# Side-chain replacements in a minibinder against a spider sulfur carrier protein

The starting design is a 67-residue minibinder with two helices, both lying against the molybdopterin synthase sulfur carrier subunit from Araneoidea.

Target: MQEDKVCVKLLFFAKAREVMGKHEMDVLFSPGPYDSKTLRHKVLNSCKDLMPIAESFILALNEEYTDNMTEFSLKDKDEIAVIPPLSGG

Starting design: NRLRRIAEIIKEIGRLIRLTTRSLKIVGDMVERGDSRRAIEFIYGVSQALINDLIEAIEELIRVINQ

On the binder's first helix, Leu16 and Leu19 meet the target's Phe13, and Ser23 and Ile26 rest on its Tyr65, while the binder's Arg15, Arg18 and Arg22 reach target glutamates. The second helix runs past the target's Ile58 and Ile83 to Leu86, and its Asp53 and Glu56 pair with target Arg17.

All structures and binding effects here are computed, not measured. Each trial makes replacements in the reference, the best design so far, and is compared with it.

## Trial 1: R22V + A49L + N52W

R22V + A49L + N52W gives a much poorer predicted binder, which cannot be placed reliably on the target. Valine cannot supply the hydrogen bond from binder Arg22 to the backbone of target Glu63. The other replacements add bulk beside target Leu86, so crowding may contribute. The starting design remains the reference.

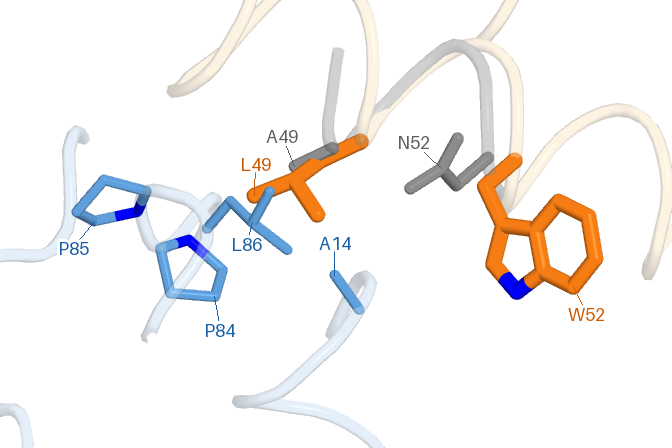
A49L and N52W near target Pro85 and Leu86, with old side chains gray, new ones orange and target residues blue. Each close-up shows one of several predicted models, with close polar atoms joined by dashes; some don't hold up in repeat predictions, and the text doesn't count them.

## Trial 2: R15K + Y44H

With R15K + Y44H, predicted binding is about the same, and the reference stands. Binder Lys15 keeps the salt bridge to target Glu79 but loses arginine's contacts with target Glu24 and Leu11, which suggests that these are dispensable. Binder residue 44 only grazes target Leu86 in either form.

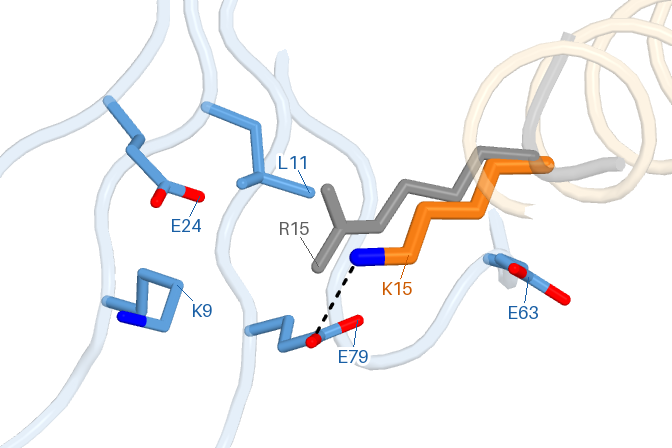
R15K with target Leu11, Glu24 and Glu79.

## Trial 3: V31I + I43M

V31I + I43M makes a better predicted binder and becomes the reference. Neither position touches the target consistently, before or after, so contacts do not explain the gain. Both replacements stay hydrophobic and might adjust the binder's own packing.

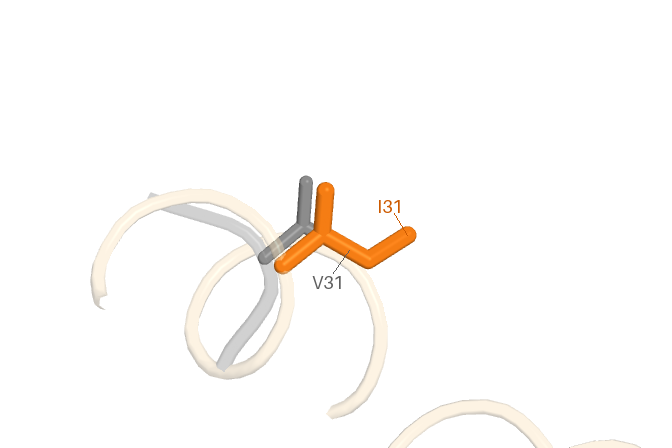
V31I, with no target residue near enough to be drawn.

## Trial 4: I26L + E60L

The I26L + E60L variant is a poorer predicted binder and is set aside. Binder Leu26 rests on target Tyr65 as isoleucine does, and binder residue 60 stays clear of the interface. The binder's Arg15 even gains contact with target Phe13, leaving the decline unexplained.

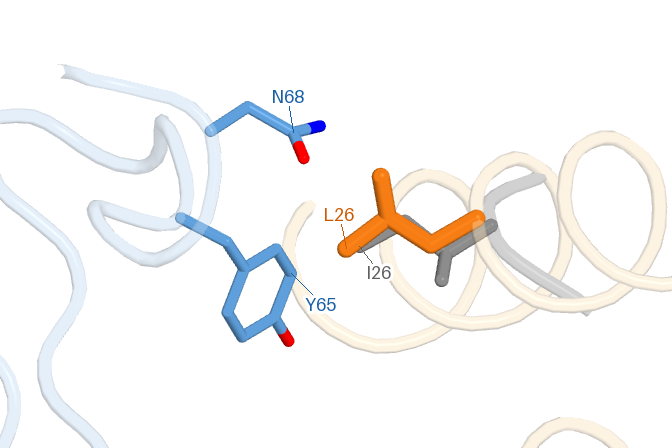
I26L with target Tyr65 and Asn68.

## Trial 5: L19R + D53L

Predicted binding is much poorer with L19R + D53L, and no dependable pose emerges. In the reference, binder Leu19 lies against target Phe13, Glu63 and Ile83, a largely nonpolar setting ill suited to a charge. Leucine at binder position 53 cannot reproduce aspartate's salt bridge to target Arg17 or its hydrogen bond to the target's Ala14 backbone. Either change could be costly, and neither is kept.

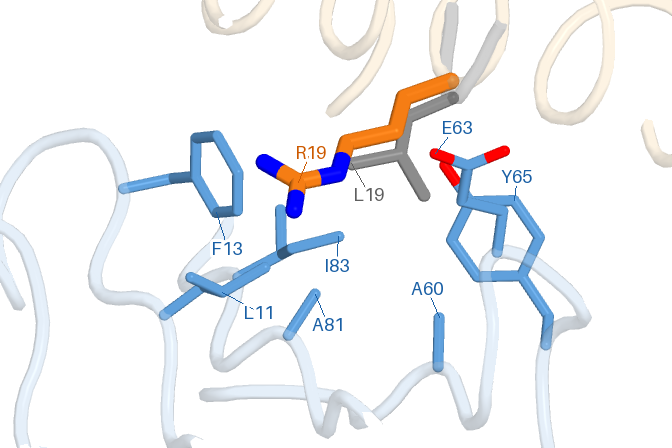
L19R, overlaid on the earlier design's pose, with target Phe13, Glu63, Tyr65 and Ile83.

## Trial 6: R22Y + L50T

R22Y + L50T yields a much poorer predicted binder of uncertain placement, so the reference is unchanged. Tyrosine removes the charge that pairs binder Arg22 with target Glu63. Threonine, shorter and more polar than binder Leu50, probably covers target Phe13 and Ile83 less well.

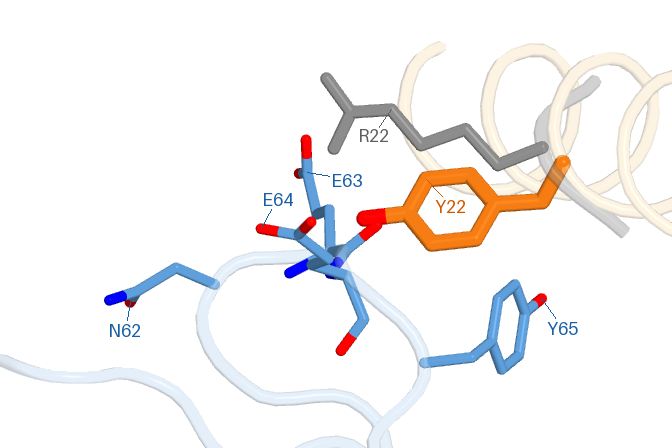
R22Y, overlaid on the earlier design's pose, with target Glu63 and Tyr65.

## Trial 7: E12A + L50R

E12A + L50R is dropped as a much poorer predicted binder, with no settled position on the target. Binder Glu12 only brushes target Phe13 and His23 in the reference. Suspicion therefore falls on binder Arg50, which would bring a charge against the nonpolar Phe13 and Ile83 of the target.

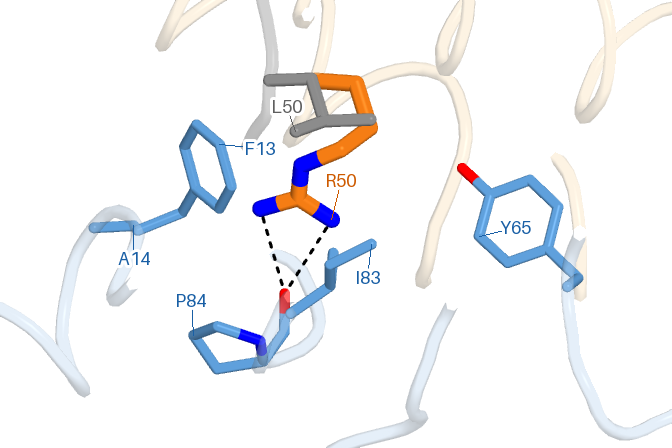
L50R with target Phe13, Tyr65 and Ile83.

## Trial 8: I26V + N52I

I26V + N52I produces a much poorer predicted binder and is not retained. Binder Val26 still meets target Tyr65, and binder Ile52 presses on target Leu86, which asparagine only skims. Elsewhere, the binder's Leu19 and Phe42 gain target Ala81 and Tyr65 respectively, while its Val46 loses target Pro85. These shifts offer no clear cause, and show that added contacts need not improve a design.

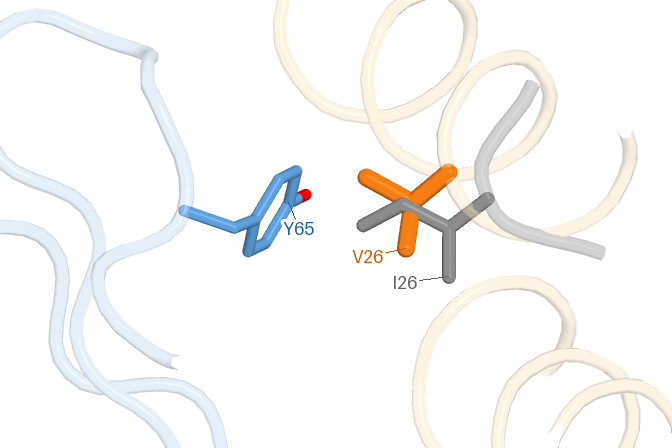
I26V beside target Tyr65.

## Trial 9: A49F + D53Y

A49F + D53Y leaves a much poorer predicted binder, whose pose is unresolved, and the reference holds. Phenylalanine may be too large for the space binder Ala49 occupies against target Leu86. Tyrosine at binder position 53 adds further bulk and removes the negative charge facing target Arg17.

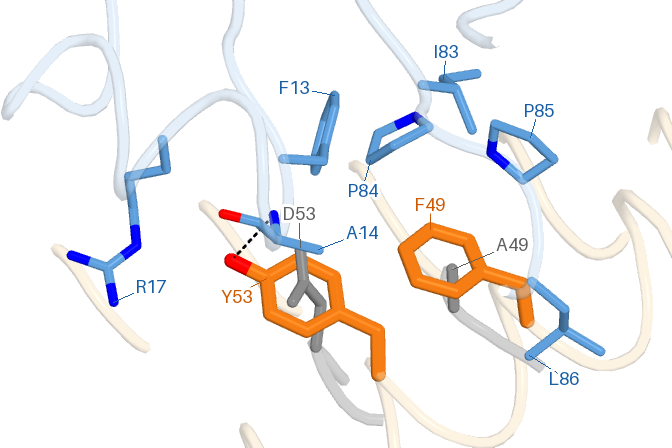
A49F and D53Y with target Ala14, Arg17, Pro85 and Leu86.

## Trial 10: I26R + D53E + E56K

The combination I26R + D53E + E56K is a much poorer predicted binder and is discarded. Binder Arg26 keeps contact with target Tyr65 and adds a salt bridge to target Asp67, while binder Glu53 preserves aspartate's interactions. Binder Lys56, however, turns a salt bridge with target Arg17 into a meeting of like charges, and binder Leu50 loses target Phe13. Repulsion is a plausible cause, though it is not tested alone.

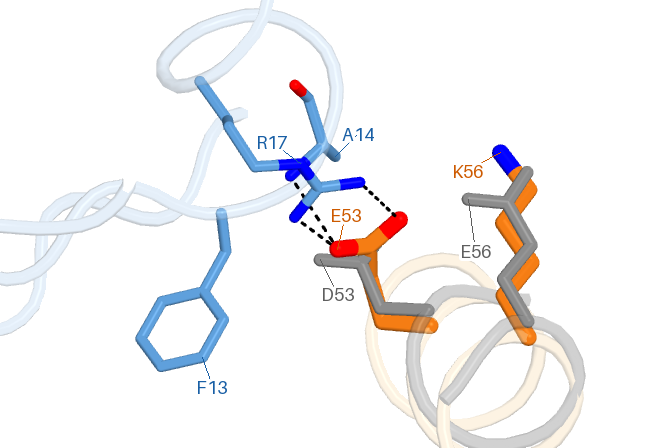
D53E and E56K with target Phe13, Ala14 and Arg17.

## Trial 11: R15N + Q48W

With R15N + Q48W, the design is a much poorer predicted binder and cannot be positioned with confidence. Short, neutral asparagine cannot make the salt bridges from binder Arg15 to target Glu24 and Glu79. Tryptophan may also fit badly where binder Gln48 meets target Leu86. Neither is carried forward.

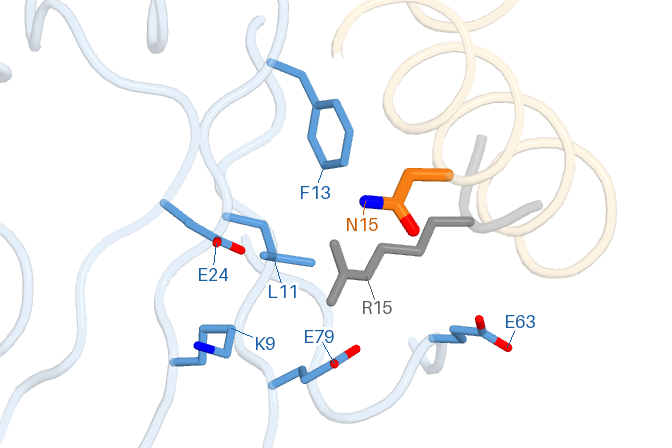
R15N with target Leu11, Glu24 and Glu79.

## Trial 12: R15N + L50F

R15N + L50F gives a much poorer predicted binder with no reliable pose, leaving the reference in place. Binder position 15 again loses its charge, which lysine preserved in trial 2. Phenylalanine keeps binder position 50 hydrophobic, but its rigid ring may not fit against target Phe13 and Ile83.

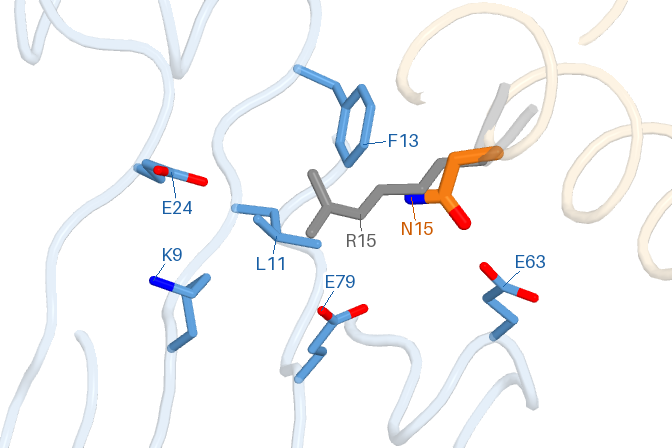
R15N, overlaid on the earlier design's pose, with target Leu11, Glu24 and Glu79.

## Trial 13: R22E + I26L

R22E + I26L is a better predicted binder and takes over as the reference. Binder Glu22 gives up arginine's interactions with target Glu63 but, like binder Leu26, lies against target Tyr65. Binder Leu19 gains contact with target Ala81. The salt bridge at binder position 22 thus appears optional. Because I26L also accompanied a decline in trial 4, it cannot simply be credited with this gain.

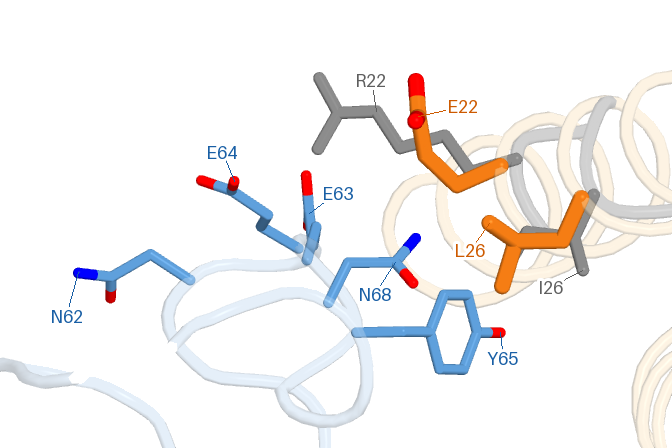
R22E and I26L with target Glu63, Tyr65 and Asn68.

## Trial 14: R4Q + N52G

Predicted binding becomes much poorer with R4Q + N52G, which is not adopted. Binder residue 4 has no lasting target contact, and binder Gly52 loses only a faint touch on target Leu86. Contacts explain little here, although glycine's flexibility could destabilize the second helix.

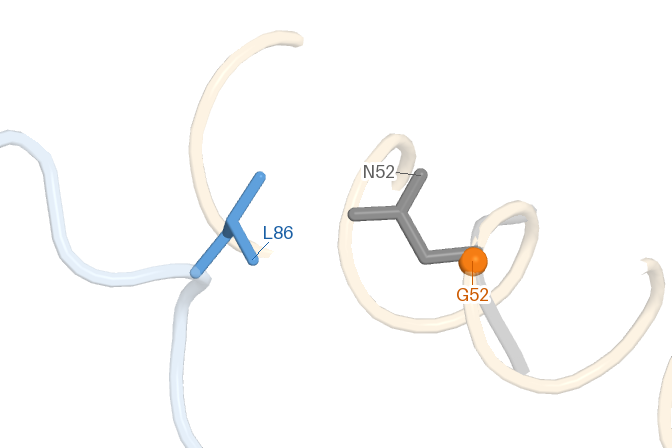
N52G beside target Leu86.

## Trial 15: R15S + F42Y + A49P

R15S + F42Y + A49P makes a much poorer predicted binder that finds no convincing pose, and the reference stays. Serine removes the charge facing target Glu79, and tyrosine adds a hydroxyl where binder Phe42 meets target Ile58. Proline lacks a backbone amide hydrogen and probably distorts the binder's helix beside target Leu86.

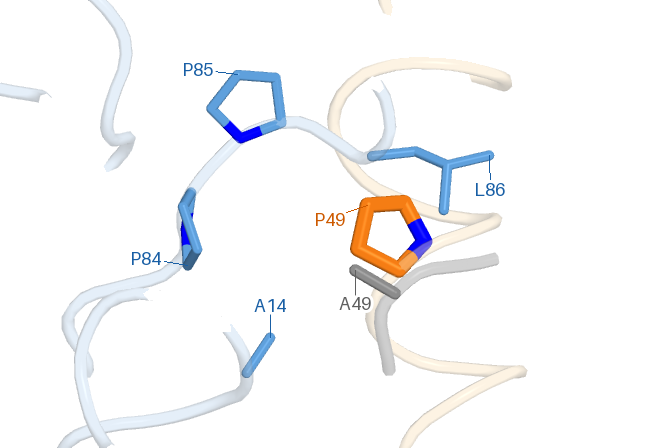
A49P with target Pro84, Pro85 and Leu86.

## Trial 16: E12R + F42T + Q48M

E12R + F42T + Q48M leaves predicted binding essentially unchanged, so the reference is kept. Binder Arg12 hydrogen-bonds to target His23 and the target's Phe12 backbone and lies against its Phe13, but approaches the like charge of target Arg17. Binder Thr42 and Met48 maintain contact with target Ile58 and Leu86 respectively, and neighboring binder residues add packing. Gains and costs may cancel.

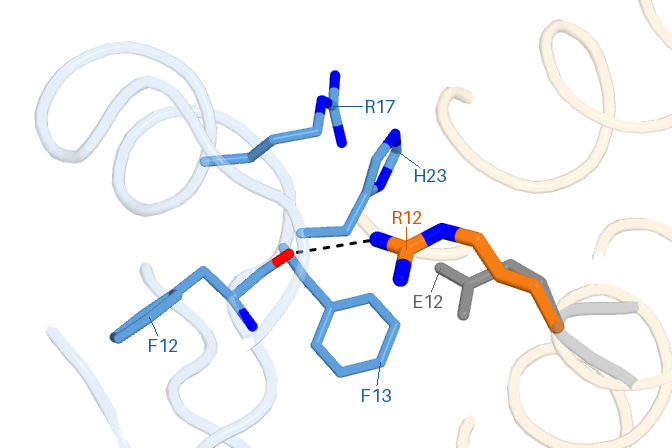
E12R with target Phe12, Phe13, Arg17 and His23.

## Trial 17: N1S + E22R + R38E

N1S + E22R + R38E yields a better predicted binder, the new reference. Restored binder Arg22 regains its salt bridge and hydrogen bond with target Glu63, while binder residues 1 and 38 stay off the interface. The binder's Phe42 moves from target Ile58 to Ser56, Phe57 and Pro85, and its Leu19 loses target Ala81. Arginine may help, but designs have improved with either charge at position 22, so the credit remains uncertain.

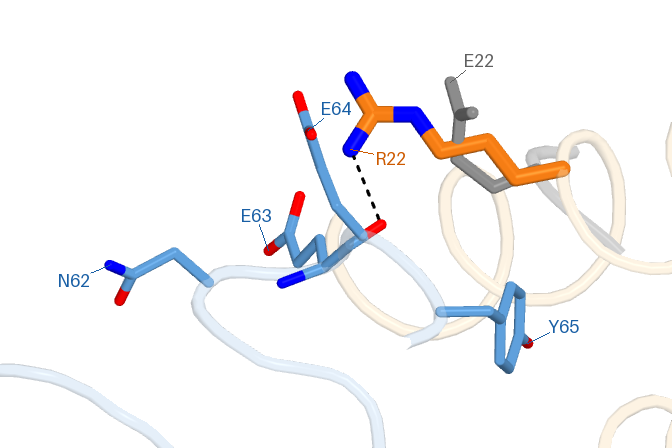
E22R with target Glu63 and Tyr65.

## Trial 18: L50H + N52L

L50H + N52L is a much poorer predicted binder and is set aside. Binder His50 keeps target Ile83 and hydrogen-bonds to target Tyr65, but loses target Phe13. Binder Leu52 settles against target Leu86, and binder Phe42 regains target Ile58. Meanwhile, the binder's Leu19 and Val46 lose target Ile83, and its Arg22 loses target Tyr65. A polar ring may be disrupting the hydrophobic center.

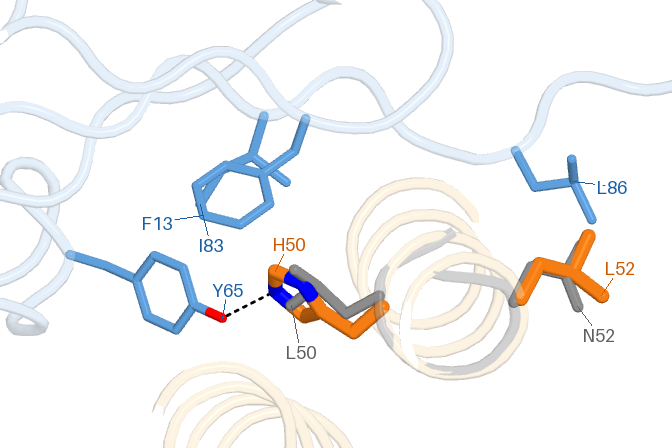
L50H and N52L with target Phe13, Tyr65, Ile83 and Leu86.

## The final design

The best design is that of trial 17, carrying N1S + I26L + V31I + R38E + I43M. It is a much better predicted binder than the start, with a confidently modelled interface in which binder Met43 now touches target Ile58 and Tyr65.

Final design: SRLRRIAEIIKEIGRLIRLTTRSLKLVGDMIERGDSREAIEFMYGVSQALINDLIEAIEELIRVINQ

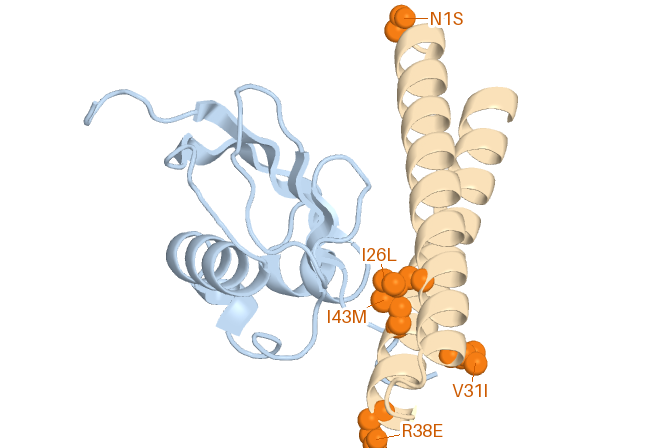
The final complex, with the target pale blue, the binder pale orange and side chains that differ from the start as orange spheres.

## What the target asks of a binder

Since the replacements came in groups, preferences at single positions are inferences. The predictions favor a hydrophobic center, with binder Leu16, Leu19, Val46 and Leu50 covering target Phe13 and Ile83. Binder Leu26 and Met43 extend this packing to target Tyr65. Near target Pro85 and Leu86, they favor small Ala49 on the binder, whose Gly45 makes a backbone hydrogen bond to that leucine.

Around this center, the predictions favor complementary charges: arginine or lysine at binder position 15 for target Glu79, binder Arg18 for target Glu63, and binder Asp53 and Glu56 for target Arg17. Binder position 22 accepts arginine or glutamate, and positions 12, 42 and 48 allow some variation.

The replacements to avoid, by these predictions, are polar or aromatic residues at binder position 50, bulk or proline at 49, a charge at 19, short neutral residues at 15, and loss of the acids facing target Arg17. Binder Asn52 is also best left alone: despite its slight contact, every variant replacing it is a much poorer predicted binder.